Side-chain variants of an antibody Fv against a bacterial lysozyme

The target is a lysozyme from Candidatus Liberibacter solanacearum, possibly a single domain of the protein. Its binding site is mostly helical, with contributions from loops.

Target sequence: MAITEQQADDLLKRDISKCLSQVFTVSPILIHAGENRISAIGDFVFNLGIGRYRASTLRKCVDAEDWKSASHECKRWVFAGGKKLKGLVARREIEAELLLEN

Starting Fv: VH: QVQLVQSGAEVKKPGASVKVSCKAFGYTSTLYAMHWVRQAPGQGLEWVGWIFIGNGTTRYAQKFQGRVTMTRDTSISTAYMELSRLRSDDTAVYYCARSTLSSSSYFDSWGQGTMVTVSS VL: DIQMTQSPSSVSASVGDRVTIACQASQYISKYLNWYQQRPGKAPQLLIYKASNLASGVPSRFSGSGSGTDFTLTINSLQPEDFATYYCQQAYKSSSTFGGGTKLEIK

In silico complex, binder last:
């Protein structure tokens, strides 16, 4: 599923403003990664919390600047209470596309 | 307008250490990276490493691993680069350069440079 | 590490000339290539970011192009203030690297 330019812009405005400090504290590498990737991880952290991100394989991929693997790992985070949720799938797809930046 | 002001020139003997400072004016956030780049006389630019000001996380070029230490003091908006076990080929101008969220893919501000001369 | 090969190492040109400088990355870097100008005795200054975007205040006679591994800086109608050294820089990884530089001299 491809995201629209408007969807990407809306995500950037919302998630950057709320999660920026936490994200850069855990993964300072992101200061160099571009607005799309910063927004993707910011949205992930806003949605699922900094604790899950800190312990994740996603963080390891981000810190290695392995954006293909990061996109793949991001898509795995679709469960709440043991159930796969359509809303989480949709958010992870948007974030995964932003992590690829092309 | 941010301004980066570096400490003055240093003359050192081989085997010594040098610590260069870079003070940031006009920017109060700690959400940025300070890079260090050096330039030997008549030569090109060489990246040394970066420090994230927010929490002190560092990355160094492989060539400098074990000899360089980057630190910061957020209370005075100052970043530091220390290079130990100096050799004559460490003679260079050392620049600090900043990248931020809005300049995440480039250095938007540079210090004036600090000449470090290593000679017997 | 990503190696950046810049050519030529120097070029002599006259005011009004068109000059092209090349930069090649040892691996794919997308559009994450910047160009800096350094005047003698001065710190480098940003000219172009992300391959083709002019930095604020940079004259339109400067342009950049390329993607992947091959990049070009073009200066149309050289002016006296353009005689300087030019560096490319990859920003694909946070462990940034620079090309060897191109010194542009007045003929």
């Amino acid at each position: 599923m491809a995201i629209t330019e408007q969807q990407a812009d809306d995500l950037l405005k919302r998630d950057i403003s709320k999660c920026l400090s936490q994200v850069f504290t855990v993964s300072p590498i992101l200061i160099h990664a571009g607005e799309n990737r910063i927004s993707a991880i910011g949205d992930f952290v806003f949605n699922l919390g900094i604790g899950r991100y800190r312990a994740s394989t996603l963080r390891k991929c981000v810190d290695a600047e392995d954006w293909k693997s990061a996109s793949h790992e991001c898509k795995r985070w679709v469960f709440a209470g043991g159930k796969k949720l359509k809303g989480l799938v949709a958010r992870r797809e948007i974030e995964a596309e932003l992590l690829l930046e092309n | 307008q941010v301004q980066l002001v570096q400490s003055g020139a240093e003359v050192k003997k081989p085997g010594a250490s040098v610590k260069v400072s870079c003070k940031a004016f006009g920017y109060t956030s700690t959400l940025y990276a300070m890079h260090w780049v050096r330039q030997a006389p008549g030569q090109g630019l060489e990246w040394v490493g970066w420090i994230f000001i927010g929490n002190g996380t560092t990355r160094y070029a492989q060539k400098f691993q074990g000899r360089v230490t980057m630190t910061r003091d957020t209370s005075i908006s100052t970043a530091y680069m220390e290079l130990s076990r100096l050799r004559s080929d460490d003679t260079a101008v050392y620049y600090c350069a900043r990248s931020t969220l809005s300049s995440s893919s480039y250095f938007d501000s540079w210090g004036q440079g600090t000449m470090v001369t290593v000679s017997s | 590490d990503i190696q950046m090969t810049q050519s030529p190492s120097s070029v002599s040109a006259s005011v009004g000339d068109r000059v092209t400088i090349a930069c090649q990355a040892s691996q794919y870097i997308s559009k994450y290539l910047n160009w800096y100008q350094q005047r003698p005795g001065k710190a480098p200054q940003l000219l172009i970011y992300k391959a083709s975007n002019l930095a604020s205040g940079v004259p339109s006679r400067f342009s950049g192009s390329g993607s992947g591994t091959d990049f070009t800086l073009t200066i149309n109608s050289l002016q006296p203030e353009d005689f300087a050294t030019y560096y490319c820089q990859q920003a694909y990884k946070s462990s940034s690297t620079f090309g060897g530089g191109t010194k542009l001299e007045i003929k």

Numbering is sequential along each chain. Antibody residues are marked VH or VL, and unmarked residues belong to the target. At the outset, VH covers the nonpolar side chains of Phe24, Pro28 and Ile29, both chains meet His32, and VL reaches the loop residue Glu65. All structures and outcomes here are computed, not measured. Each variant is compared with its parent sequence, the best design up to that point, and its edits are carried forward only if it ranks higher.

1. With tyrosine in place of VH Phe52 and threonine in place of VH Asn55, the variant comes out behind in the prediction. In the parent's CDR-H2, the phenylalanine lies against Phe24 and Pro28, and the asparagine hydrogen-bonds to the Thr25 backbone. The variant cannot be placed reliably on the target, so any penalty from the added ring hydroxyl or the shorter threonine remains conjecture.

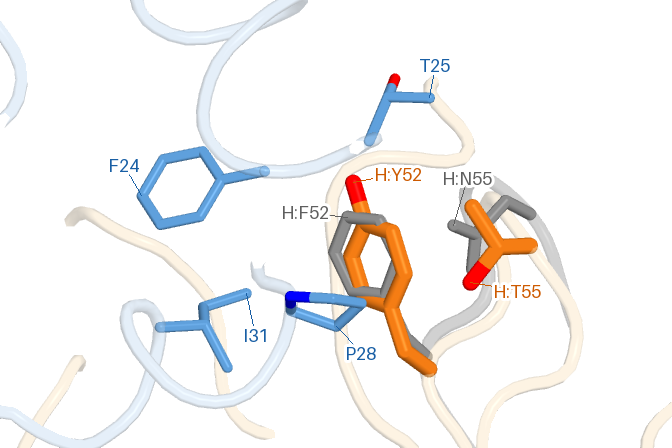
Tyrosine in place of VH Phe52 and threonine in place of VH Asn55 near Phe24, Thr25 and Pro28, with old side chains gray, new ones orange and target residues blue. Here and below, any dashes link polar atoms that lie close in one sampled model; some don't hold up in repeat predictions, and the text doesn't count them.

2. Isoleucine in place of VH Leu31, tyrosine in place of VH Leu101 and asparagine in place of VL Lys93 are together computed to be favorable. VH Ile31 keeps the contact with Phe24, while VH Tyr101, in CDR-H3, meets Phe24 and Ile31 where the leucine met Ile38. VL Asn93 only grazes Glu65, against which the lysine rested. Nearby, VH Ser105 gains a hydrogen bond to the His32 backbone as VH Ser104 loses its contacts. Fuller coverage of the nonpolar patch may explain the gain, although no edit is isolated. All three enter the parent sequence.

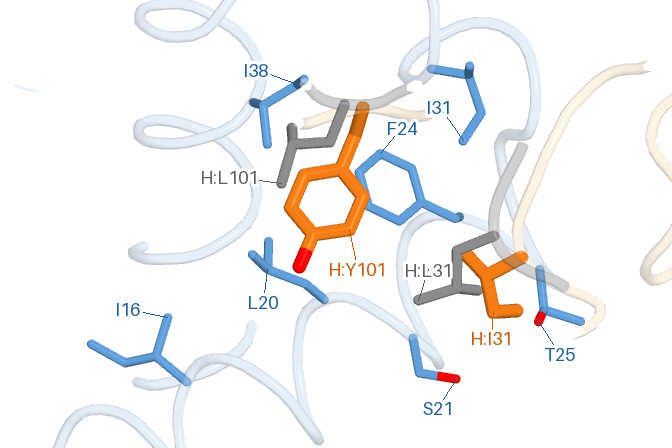
Tyrosine in place of VH Leu101 and isoleucine in place of VH Leu31, with target Phe24, Ile31 and Ile38.

3. With valine in place of VH Ser99 and proline in place of VH Ser104, computed binding goes up. Both lie in CDR-H3. The valine exchanges a hydrogen bond to His32 for packing against it, and the proline rests on His32 and Gly34 where serine had no persistent contact. Nonpolar enclosure of the histidine, or a stiffer loop, could account for the result. Both edits are retained.

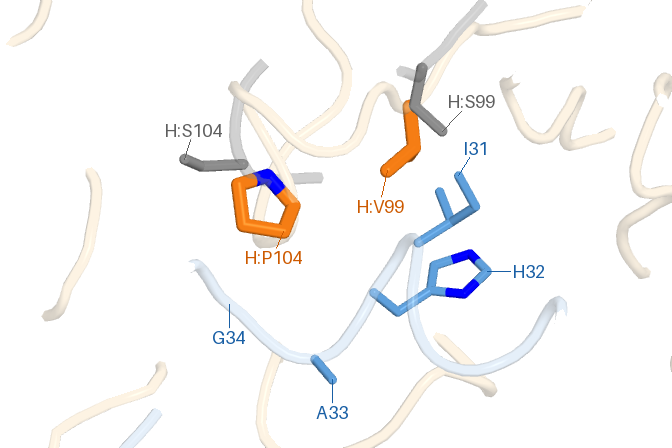
Valine in place of VH Ser99 and proline in place of VH Ser104, beside His32 and Gly34.

4. Tyrosine in place of VH His35 and glutamine in place of VH Val99 make a far poorer predicted binder. In the parent, VH His35 of CDR-H1 hydrogen-bonds to His32 and the valine lies against it. Each replacement makes both kinds of contact, so the contacts alone do not explain the loss. The larger side chains may crowd the histidine.

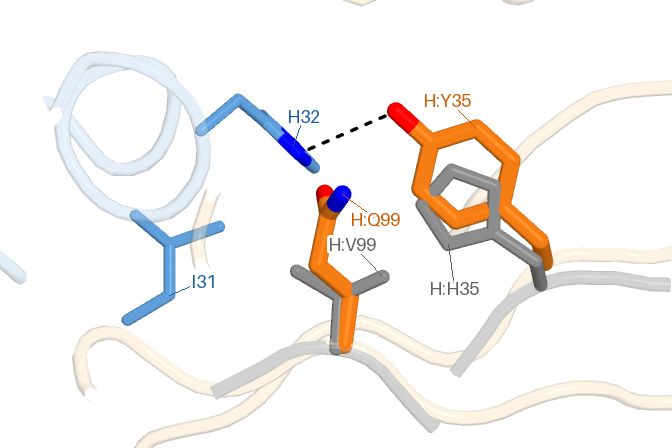
Glutamine in place of VH Val99 and tyrosine in place of VH His35, with target Ile31 and His32.

5. Glutamine in place of VH Asn55, combined with valine in place of VH Pro104, is expected to hurt. The longer amide rests on Pro28 and gives up the hydrogen bond to the Thr25 backbone. The valine keeps Gly34 but loses His32, and VH Trp50 parts from Pro28. Asparagine plausibly has the better reach for that backbone, though either edit could be responsible.

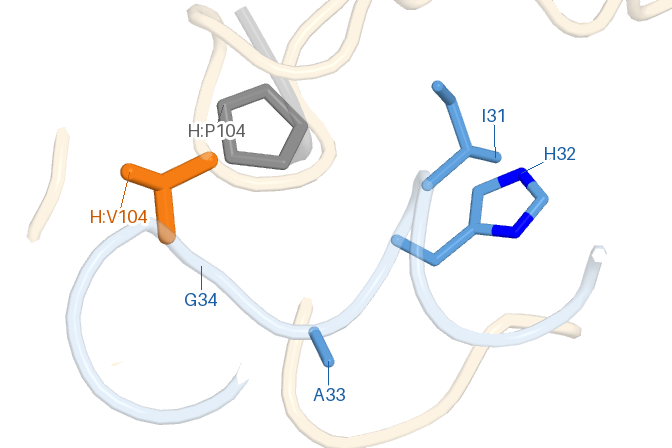
Valine in place of VH Pro104, beside His32, Ala33 and Gly34.

6. Valine in place of VH Ile31 and serine in place of VH Tyr32 are computed to be unfavorable. These CDR-H1 positions behave much as before: the first still meets Phe24, and the second still only brushes target Ile31. The contacts offer no clear cause, although both side chains shrink and may support the loop less well.

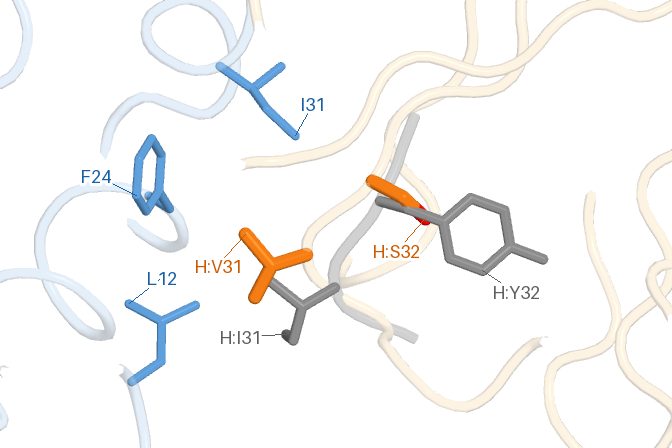
Valine in place of VH Ile31 and serine in place of VH Tyr32 near target Phe24 and Ile31, with the parent superimposed on the new pose.

7. The variant with proline in place of VH Thr57 and tyrosine in place of VH Arg59 is a poorer predicted binder. Proline preserves the contact with Pro28, whereas tyrosine trades the arginine's hydrogen bond to the Asp63 backbone for contact with Ile29. Added packing elsewhere, including VH Ile31 against Ser21, does not compensate. The cost may lie in the lost bond or in the constraint that proline imposes on CDR-H2.

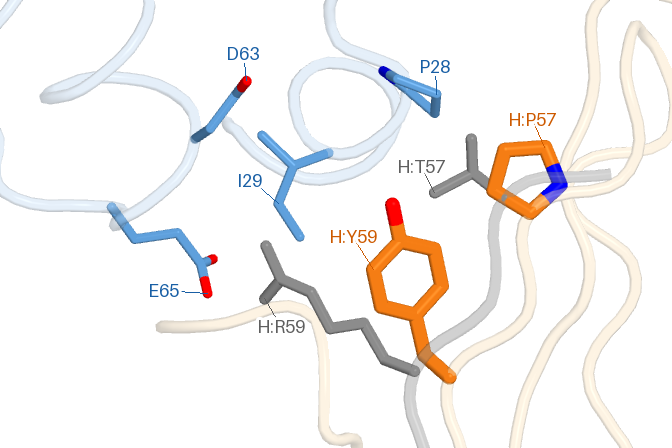
Tyrosine in place of VH Arg59 and proline in place of VH Thr57, with Pro28, Ile29 and Asp63.

8. With asparagine in place of VH Ile31 and isoleucine in place of VH Val99, computed binding goes down sharply. The asparagine merely skims Ser21, Phe24 and Ile31, where its predecessor sat against Phe24. VH Ile99 still meets His32. A new salt bridge from VH Arg59 to Glu65 does not rescue the variant. A polar amide probably makes a poor partner for the Phe24 ring, but the extra bulk at VH 99 may also contribute.

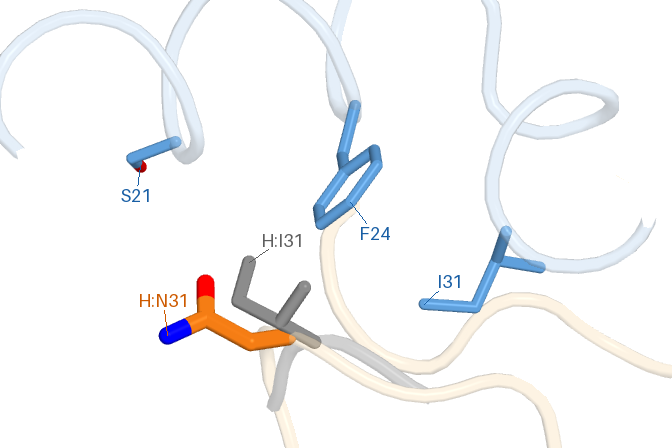
Asparagine in place of VH Ile31, with target Ser21, Phe24 and Ile31.

9. Tryptophan in place of VH Ala33 and glutamate in place of VL Tyr32 come out behind in the prediction. The alanine scarcely reaches the target, whereas tryptophan lies against Phe24, Pro28 and Ile31 and hydrogen-bonds to the Pro28 backbone. However, VH Trp50 loses Pro28 and VH Phe52 loses Ile31, suggesting that the indole competes with its neighbors. In CDR-L1, glutamate also forfeits the tyrosine's contact with Asn102.

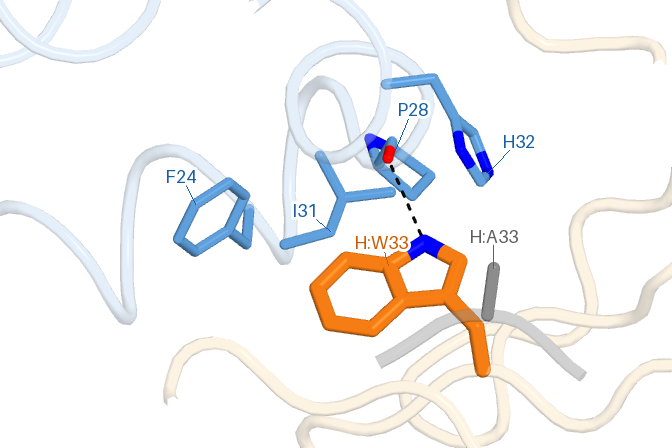
Tryptophan in place of VH Ala33, among target Phe24, Pro28, Ile31 and His32.

10. Phenylalanine in place of VH Tyr32 and glycine in place of VL Asn93 are expected to hurt. Both positions make only glancing contact before and after, the first with target Ile31 and the second with Glu65 and, as glycine, His32. VH Phe52 loses Ile31 while other contacts appear, which leaves the outcome without an evident structural explanation.

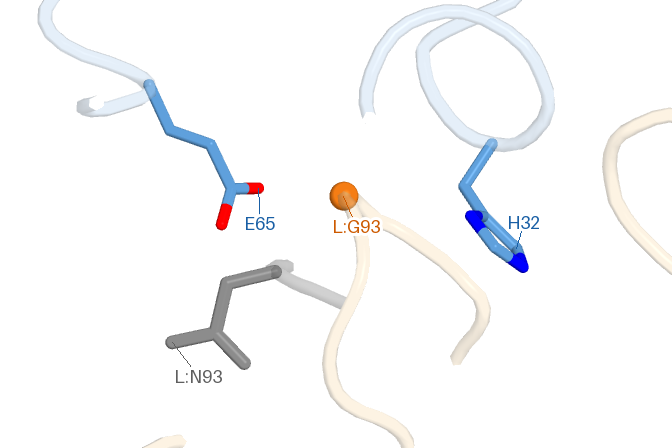
Glycine in place of VL Asn93, near His32 and Glu65.

11. Phenylalanine in place of VH Ile31, together with methionine in place of VH Phe52, is computed to be strongly unfavorable. The new ring touches Ser21 as well as Phe24, while methionine keeps Pro28 and Ile31 but loses Phe24. VH Trp50 and VH Thr57 also leave Pro28, and VH Asn55 no longer bonds to Thr25. The pair appears to unsettle CDR-H2 as a whole.

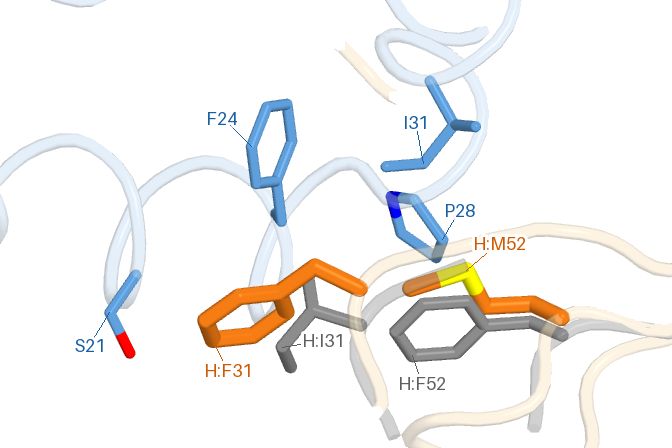
Methionine in place of VH Phe52 and phenylalanine in place of VH Ile31 near Ser21, Phe24 and Pro28, with the parent superimposed on the new pose.

12. Asparagine in place of VH Pro104 and arginine in place of VL Asn93 give a better predicted binder. The proline's contacts with His32 and Gly34 disappear, and VH Asn104 forms no lasting ones. In CDR-L3, where asparagine only grazed Glu65, arginine lies along that residue and hydrogen-bonds to the backbones of Ala64 and Glu65. Its length and hydrogen-bond donors seem suited to this acidic stretch, making it a plausible but unisolated source of the gain. Both edits join the parent sequence.

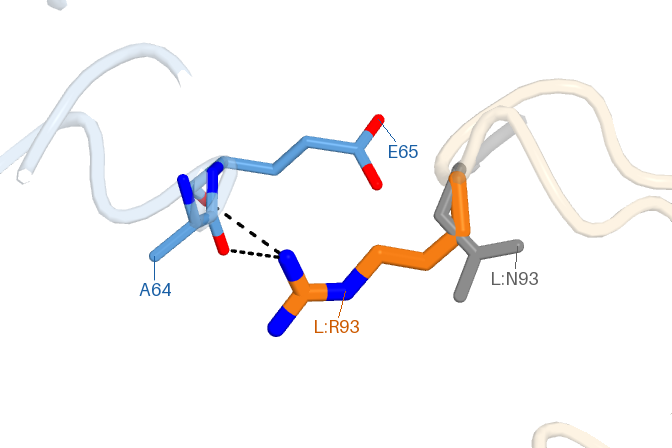
Arginine in place of VL Asn93, beside Ala64 and Glu65.

13. With valine in place of VH Phe52 and glutamine in place of VH Val99, the variant falls far behind in the prediction. VH Val52 retains Pro28 and Ile31 but does not reach Phe24, and VH Trp50 loses Pro28. The glutamine stays against His32 and adds a hydrogen bond to it, while the bond from VH His35 vanishes. Aromatic coverage thus seems to be surrendered for little net polar gain.

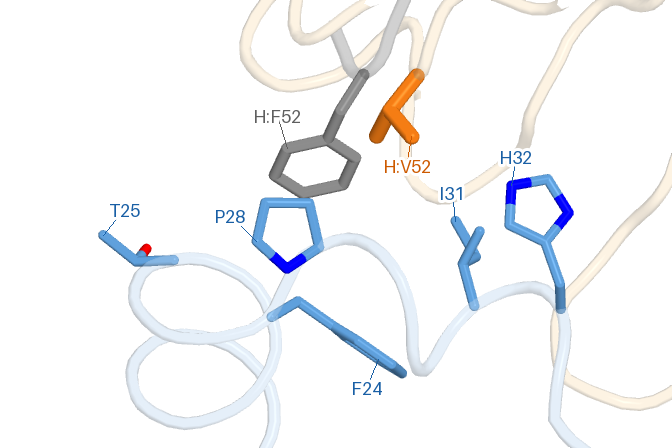
Valine in place of VH Phe52, with target Phe24, Pro28 and Ile31.

14. With glutamine in place of VH His35 and methionine in place of VL Lys50, computed binding goes down. Glutamine preserves the hydrogen bond to His32, and neither residue at VL 50, in CDR-L2, engages the target consistently. The contacts do not account for the decline, although the rigid imidazole may position its bond better than a flexible amide does.

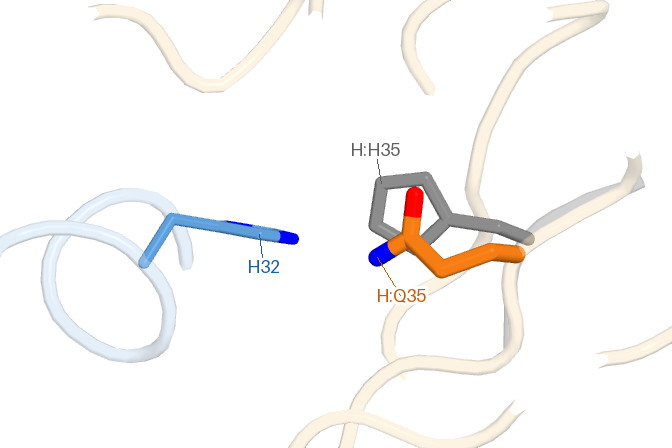
Glutamine in place of VH His35, beside target His32.

15. Isoleucine in place of VH Tyr101, serine in place of VL Arg93 and leucine in place of VL Ser94 are expected to hurt severely. In the parent, the tyrosine meets Phe24, the arginine holds Ala64 and Glu65, and the serine touches His32 and hydrogen-bonds to Glu65. No dependable model of the new complex emerges, so disruption of these contacts is an inference and the loss cannot be apportioned.

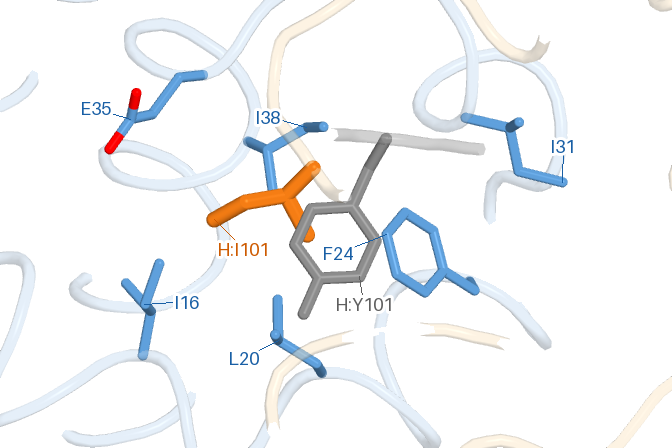
Isoleucine in place of VH Tyr101, with target Leu20, Phe24, Ile31 and Ile38.

16. Isoleucine in place of VH Val99 and asparagine in place of VL Ala91 yield a poorer predicted binder. Isoleucine keeps His32 and adds target Ile31, while asparagine brushes His32 from a position that had no stable contact. The added contacts do not explain the decline, but limited room around the histidine would fit all the enlargements tried at VH 99.

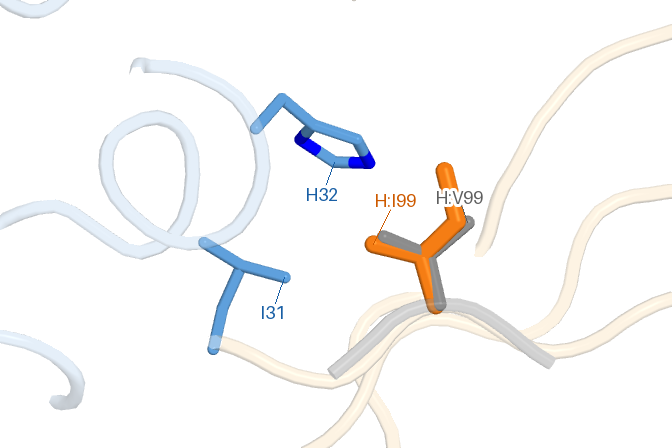
Isoleucine in place of VH Val99, beside target Ile31 and His32.

Variant 12 is the best overall and a far better predicted binder than the starting Fv, although its modelled interface is only moderately confident. It differs from the start by VH Ile31, VH Val99, VH Tyr101, VH Asn104 and VL Arg93.

Final Fv: VH: QVQLVQSGAEVKKPGASVKVSCKAFGYTSTIYAMHWVRQAPGQGLEWVGWIFIGNGTTRYAQKFQGRVTMTRDTSISTAYMELSRLRSDDTAVYYCARVTYSSNSYFDSWGQGTMVTVSS VL: DIQMTQSPSSVSASVGDRVTIACQASQYISKYLNWYQQRPGKAPQLLIYKASNLASGVPSRFSGSGSGTDFTLTINSLQPEDFATYYCQQAYRSSSTFGGGTKLEIK

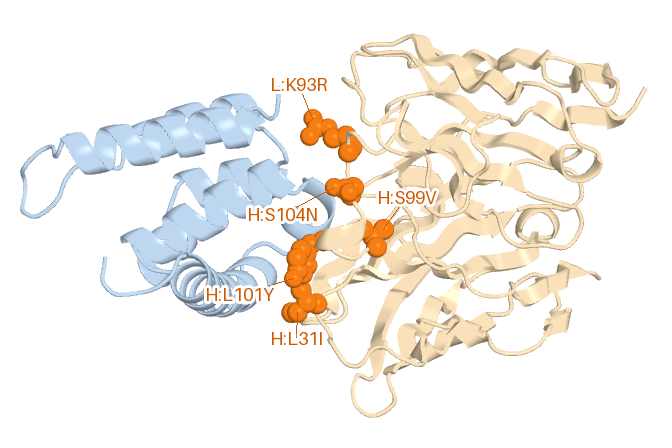
The final complex, with the target pale blue, the Fv pale orange and side chains that differ from the start as orange spheres.

Because every variant combines edits, preferences at individual positions remain inferences. Over Phe24, Pro28, Ile29 and Ile31, the predictions favor a nonpolar, largely aromatic surface made from VH Ile31, VH Trp50, VH Phe52 and VH Tyr101, with VH Thr57 against Pro28 and VH Asn55 bonding to the Thr25 backbone. Around His32 they favor compact partners: histidine at VH 35 for a hydrogen bond, valine at VH 99 for packing, and serines at VH 105 and VL 94. At Ala64 and Glu65 they favor the long, hydrogen-bonding arginine at VL 93, supported by VL Ser94, whereas direct contact from VH 104 appears dispensable. The combinations they disfavor include those that replace VH Phe52, VH Asn55 or VH His35, put a polar residue at VH 31, or add bulk at VH 33 or VH 99, even when that bulk creates new contacts.